Biochemist: A phenylalanine sits on one strand of this site, on a polymer-forming cytoskeletal protein from Alphaproteobacteria. The binder is an antibody Fv, numbered sequentially along each chain.

The target is: MLAFTNAKEKQSPTIIGAGCKLTGDIKTDHVVQIHGHVVGNVTAGTVVIGRGGRVVGRVVAETLFLHGTLDGPATVDTANMFSAAQMTGVLSYRTLNITGNTGLECKLAKRKDKEK

The starting design is: VH: EVQLLESGGGLVQPGGSLRLSCAASGFTFSDYAMSWVRQAPGKGLEWVSSINDGDGITYYADSVKGRFTISRDNSKNTLYLQMNSLRAEDTAVYYCARTYQVEDLPGRYVDVWGQGTTVTVSS VL: QAVLTQPASLSASPGASASLTCTLRSGISVEYRRIYWYQQKPGSPPQYLLRYVTDTDKQQGSGVPSRFSGSKDASANAGILLISGLQSEDEADYYCMISYNSALVFGGGTKLTVL

Predicted complex (target, then binder):
Amino acid sequence: MLAFTNAKEKQSPTIIGAGCKLTGDIKTDHVVQIHGHVVGNVTAGTVVIGRGGRVVGRVVAETLFLHGTLDGPATVDTANMFSAAQMTGVLSYRTLNITGNTGLECKLAKRKDKEK
Amino acid sequence: EVQLLESGGGLVQPGGSLRLSCAASGFTFSDYAMSWVRQAPGKGLEWVSSINDGDGITYYADSVKGRFTISRDNSKNTLYLQMNSLRAEDTAVYYCARTYQVEDLPGRYVDVWGQGTTVTVSS
Amino acid sequence: QAVLTQPASLSASPGASASLTCTLRSGISVEYRRIYWYQQKPGSPPQYLLRYVTDTDKQQGSGVPSRFSGSKDASANAGILLISGLQSEDEADYYCMISYNSALVFGGGTKLTVL
């Protein structure tokens, strides 16, 4: 399910449901949850790719939760990679959290922290 | 040592103007977004304005749009807030705030605060 | 309607725990959202304490004691700052903050008194 036609509050999360296929880009300051298949670029505050979800394209986010599949690069502040997660491409991150065994075939590019 | 030192506060009448400055040191100023956050006496924190490091895009709270202008001079490591058409409700301590944002990533937060400068708007 | 709501005050005894809530407005979900927490002692500027998204995606600020921690109550749509082993130095105002619609949005703050 792509568009939330009944969303009265623009701050509600965007949810791409299982069985949904979207071709196109998603850009928001809020949370995007992807349980279906997206071909395109996703920019959000938080991107969640659920266990059955797949993104083919670039992800740019403050926070990534990857349970499913990302075929493409990601530029994030924090990446959270879970069991059965699959990713190919370059993961550019500042903080990486790995829970369990993952099927990562990506390159890891840790960015240096800005001087604090 | 990261330091942010505000100046330019004072007593001003309603309708007046003030220009706040914030001198930054101990970090690469041009790599950071910057913000102003204010606190009225006995009240909570209120975001006023932000300016991005790279593209220089500015953002304002609705309460100050059209009256306040944020700017920065990276060659002087200085953040500014021009405040015009001041009102009594603008009375507050104004904090200079180093704001963390990594390039194209959404989201911002304050990681370093200045000591504050006091603006009093009163007849 | 305020975006973030915090109780105005809270009291707790030394050695006890305090649980400070930050409730998001209806229609803004706390789930997967970064919640930032700041401490402000009397006469001082605020200081960054920590941020929290999940138990596996959180960050303690530099020098912040481990007795400060974050959590969430999804049923209440709230972020929570937990302070365990309260000390007299923890008496302060505490603010939650989110990045929202290109703004930094602060809660109204909670004054914590340690008696």

Structural biologist: That is target Phe65, which lies against VL Tyr32, Val53 and Thr54. All the structures and binding outcomes here are computed, not measured.

Biochemist: The first trial is VL S26N, where the serine grazes target Glu9. What's the predicted effect on binding?

Structural biologist: Neutral. Asparagine only brushes target Glu9 and Lys10, probably too peripheral to matter. The start remains the working design.

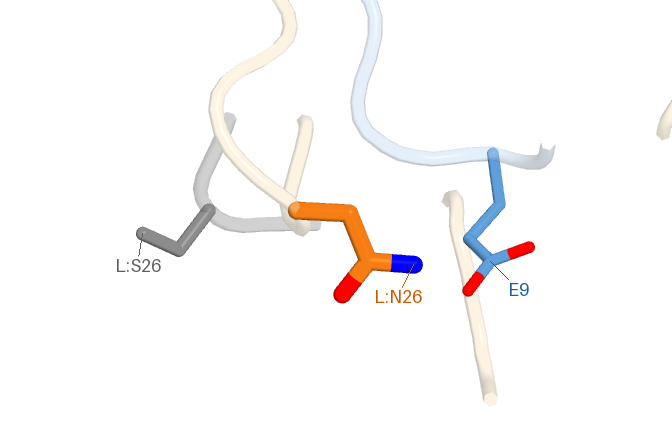
VL S26N near target Glu9, with the old side chain gray, the new one orange and target residues blue. These views use one predicted model apiece and draw its polar contacts as dashes; some don't hold up in repeat predictions, and the text doesn't count them.

Biochemist: VL Gly27 skims target Gln11 and Ser12. Is binding expected to be better with G27Y?

Structural biologist: No, about the same. Tyrosine skims the same pair, apparently finding nowhere to bury its ring.

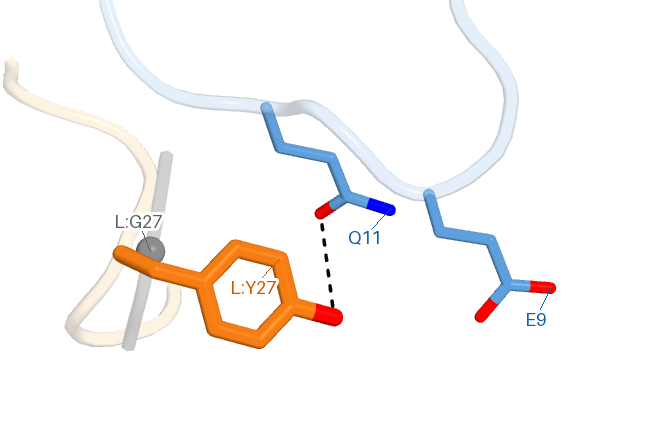
VL G27Y with target Glu9 and Gln11.

Biochemist: Next is VH P106R + VL Y32L. The proline rests on target Thr43, Ala44, Gly45 and Ala61. The tyrosine covers target Val31, Gln33, Val48 and Phe65, with a backbone hydrogen bond to Thr46. Will the target be bound less tightly?

Structural biologist: Yes, far less tightly in the prediction. No reliable pose emerges. Either swap might disrupt packing, and this trial cannot separate them.

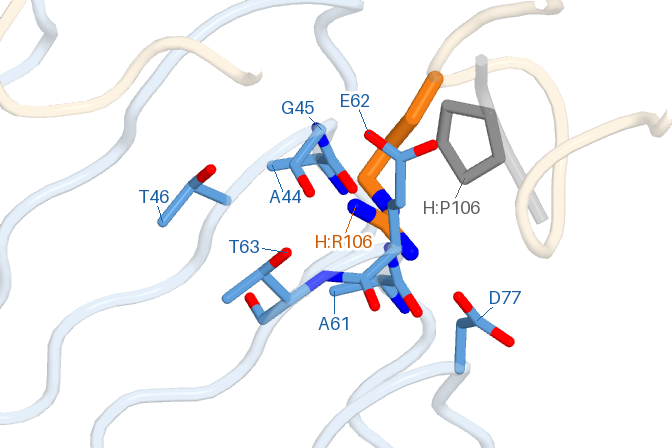
VH P106R, laid onto the earlier pose, with target residues including Ala44, Gly45 and Ala61.

Biochemist: After VH P106L alone, replacing that same proline, is binding more or less avid?

Structural biologist: Much less avid, the prediction suggests, again without a dependable pose. Proline probably shapes the loop and fits a shallow surface that longer side chains cannot.

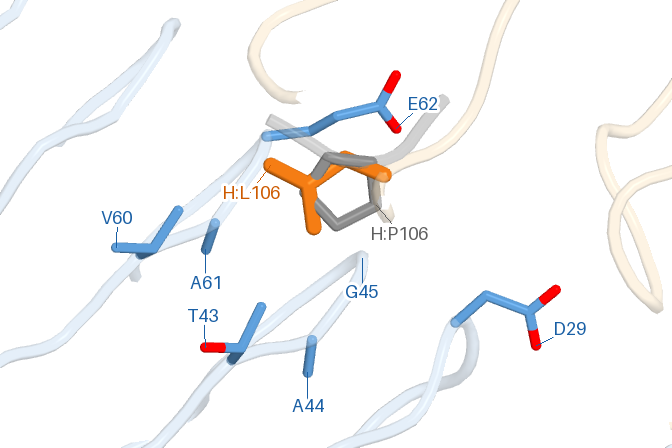
VH P106L with target residues including Thr43, Ala44, Gly45 and Ala61.

Biochemist: Back to VL Ser26, beside target Glu9. What's the modelled effect of S26Y?

Structural biologist: Neutral. Tyrosine just reaches target Gln11, and packing elsewhere shifts a little. Both replacements suggest a tolerant edge position.

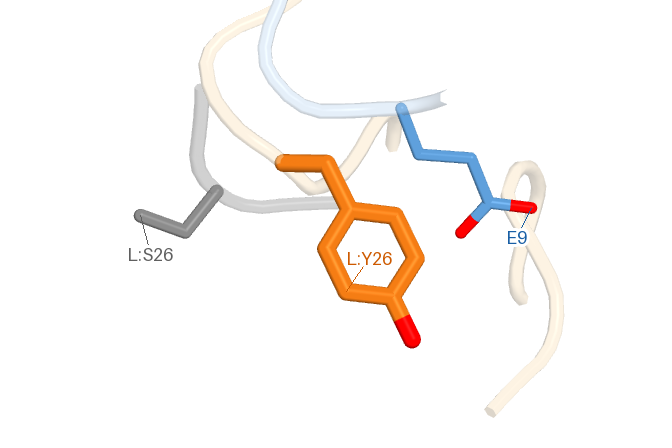
VL S26Y with target Glu9.

Biochemist: VL Arg34 forms salt bridges with target Glu62 and Asp77 and a hydrogen bond with Thr78. Is binding better with R34P?

Structural biologist: Yes, predicted to be far better, and this becomes the working design. Proline hardly touches target Thr46 and Glu62. However, VH Tyr100 now packs against target Asp77, while VH Glu103 gains a salt bridge to target Arg58 and contact with Val60. Removing the long arginine may let the VH loop settle better, outweighing the lost bridges.

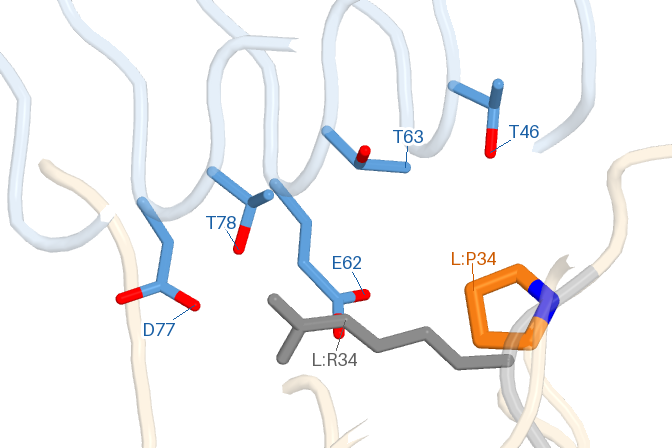
VL R34P with target Thr46, Glu62, Thr63, Asp77 and Thr78.

Biochemist: VH Asp53 has no persistent target contact. Will the target be bound less tightly after D53G?

Structural biologist: No, more tightly, as computed, so the swap is kept. Glycine makes no lasting contact either, though VH Leu105 trades target Glu62 for Asp29, and VL Tyr32 picks up target Gln33. The contacts offer no direct explanation; backbone freedom or the lost charge might contribute.

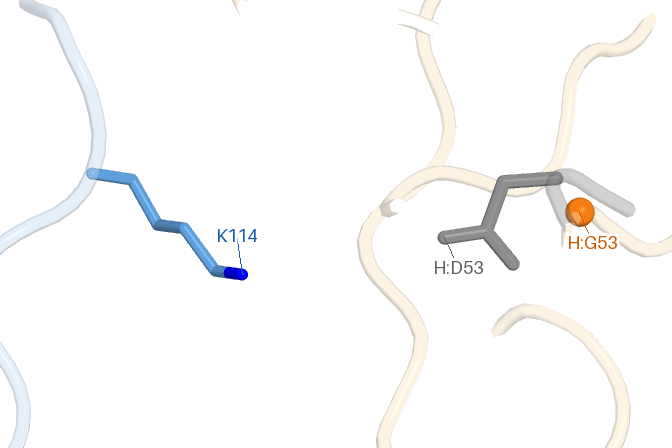
VH D53G with target Lys114.

Biochemist: VH Tyr100 hydrogen-bonds to target Asp77 and leans on both it and Arg94. After Y100H, is binding more or less avid?

Structural biologist: Far less avid, by prediction, and the pose is uncertain. Histidine is shorter and probably cannot reach where the tyrosine hydroxyl does.

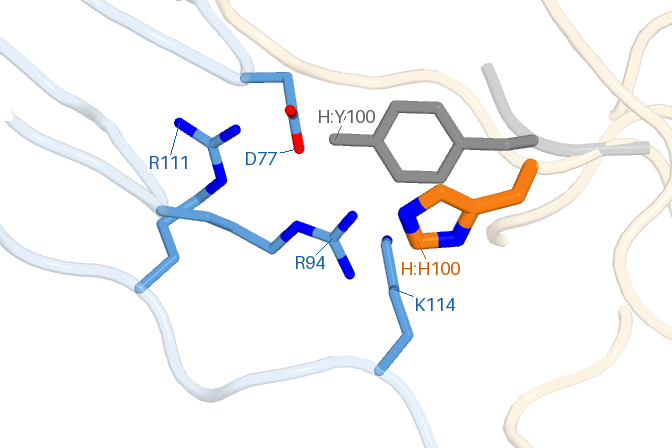
VH Y100H, overlaid on the earlier pose, with target Asp77, Arg94, Arg111 and Lys114.

Biochemist: What's the predicted effect of VH Y100R, at that same tyrosine?

Structural biologist: Strongly negative, with no trustworthy pose. Arginine could in principle pair with target Asp77, but target Arg94, Arg111 and Lys114 may repel it. Both swaps suggest a need for tyrosine's neutral ring and hydroxyl.

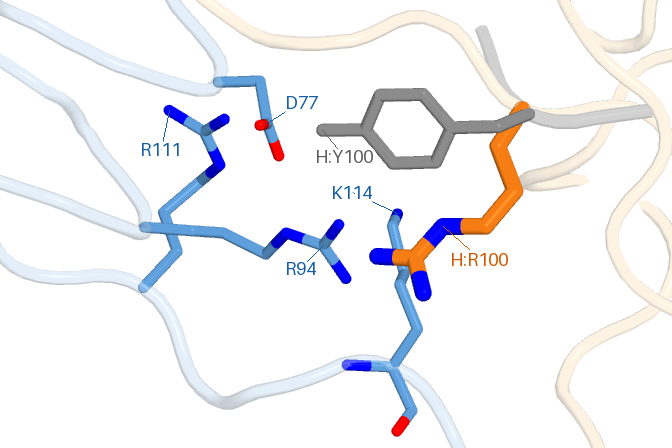
VH Y100R, overlaid on the earlier pose, with target Asp77, Arg94, Arg111 and Lys114.

Biochemist: VH Val102 nestles against target Ala61, Thr75 and Val76. Is binding better with V102F?

Structural biologist: No, it is computed to be much worse. The ring spreads across target Val60, Ala61, Glu62, Val76 and Asp77, but VH Glu103 loses its bonds to target Arg58 and Thr75, and VH Tyr100 leaves target Arg94. The added bulk seems to displace its neighbours.

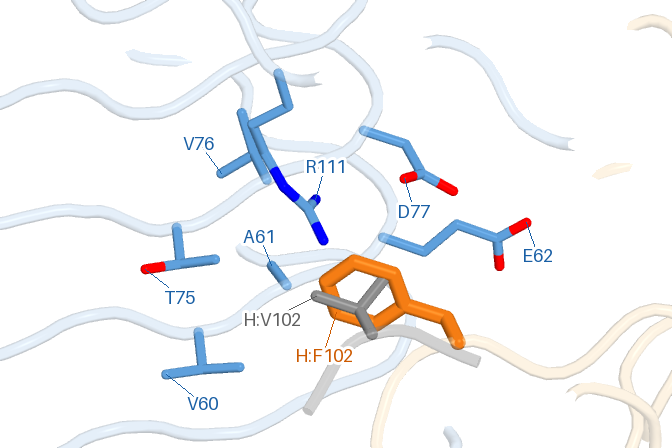
VH V102F with target residues including Ala61, Thr75 and Val76.

Biochemist: Now VH G26Y + VL S102R. The glycine lightly touches target Glu115, and the serine's backbone hydrogen-bonds to target Asp29. Will the target be bound less tightly?

Structural biologist: No, tighter binding is predicted, and both swaps join the working design. Each position keeps its contact. VH Thr28 gains hydrogen bonds to target Glu115 and VH Val2 meets target Lys116, while VL Arg51 releases target Asp77 and Thr78. A better hold on the target's tail may explain it, but neither swap can be credited alone.

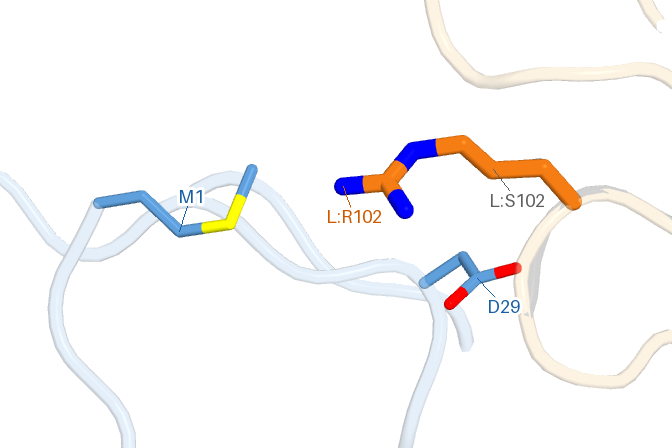
VL S102R with target Met1 and Asp29.

Biochemist: VH Val102 still sits on target Ala61, Thr75 and Val76. After V102Y, is binding more or less avid?

Structural biologist: Far less avid in the model. Tyrosine contacts target Ala61, Glu62 and Asp77, and VH Glu103 comes off target Thr75. Again, an aromatic ring looks too large.

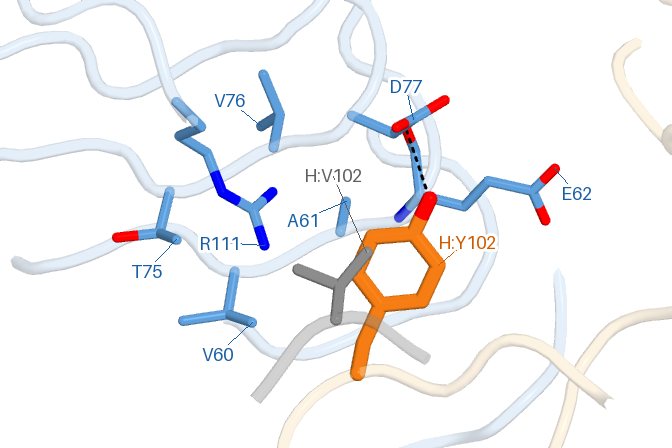
VH V102Y with target residues including Ala61, Glu62, Thr75 and Asp77.

Biochemist: VH V102F + VL V53I changes that same valine and the one touching target Phe65. What's the expected effect?

Structural biologist: Strongly negative. Isoleucine touches target Thr63 as well as Phe65, and phenylalanine spreads as before, while VH Val2 and Phe27 lose contact with the target's tail. V102F is the likelier cause, given its earlier result; V53I is not isolated.

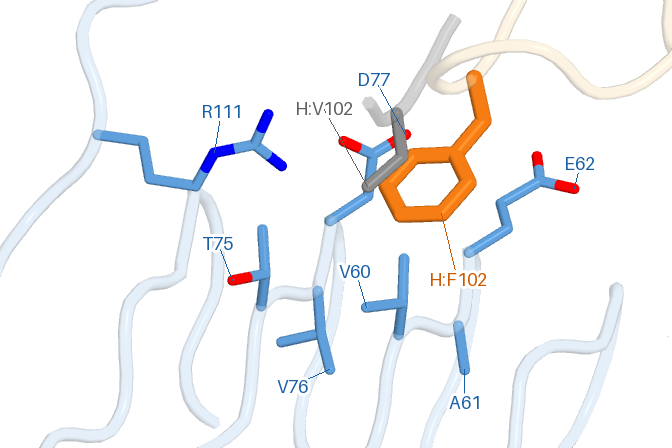
VH V102F with target residues including Val60, Ala61, Glu62, Val76 and Asp77.

Biochemist: VL Tyr36 hydrogen-bonds to target Glu62, and VL Thr54 lies against target Phe65. Is binding better with VL Y36E + T54D?

Structural biologist: No, predicted to be far worse, with no convincing pose. Glutamate would face another acid and aspartate a hydrophobic ring, so either or both could be responsible.

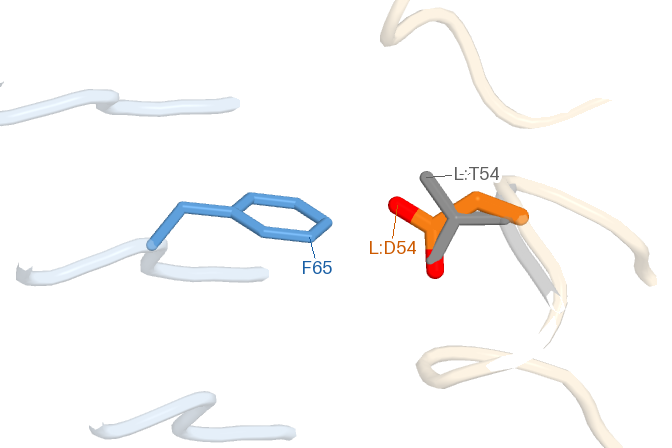
VL T54D, laid onto the earlier pose, with target Phe65.

Biochemist: Which design ranks best overall?

Structural biologist: The one carrying VH G26Y + D53G and VL R34P + S102R. It is predicted to bind far better than the start, with a confidently modelled interface.

Its sequence is: VH: EVQLLESGGGLVQPGGSLRLSCAASYFTFSDYAMSWVRQAPGKGLEWVSSINGGDGITYYADSVKGRFTISRDNSKNTLYLQMNSLRAEDTAVYYCARTYQVEDLPGRYVDVWGQGTTVTVSS VL: QAVLTQPASLSASPGASASLTCTLRSGISVEYRPIYWYQQKPGSPPQYLLRYVTDTDKQQGSGVPSRFSGSKDASANAGILLISGLQSEDEADYYCMISYNRALVFGGGTKLTVL

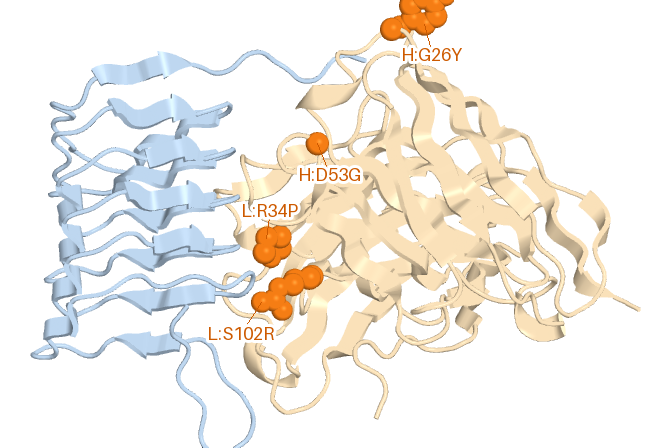
The whole final complex, target pale blue and binder pale orange, with side chains that differ from the start as orange spheres.

Biochemist: So what does this target want from a binder?

Structural biologist: The predictions favor a closely fitted VH loop: tyrosine at 100 for target Asp77, a compact valine at 102 against target Ala61, Thr75 and Val76, and glutamate at 103 for target Arg58. Proline looks preferable at VH 106, although its early contacts do not stand out in the final complex. VH Thr28 and Tyr32 supply hydrogen bonds to target Glu115 in the tail.

In VL, they favor uncharged Tyr32, Val53 and Thr54 around target Phe65, a hydrogen-bond donor at 36 for target Glu62, and proline over arginine at 34. VL 26 and 27 appear tolerant. They argue against aromatic bulk at VH 102, histidine or arginine at VH 100, leucine at VH 106, and acids placed together at VL 36 and 54.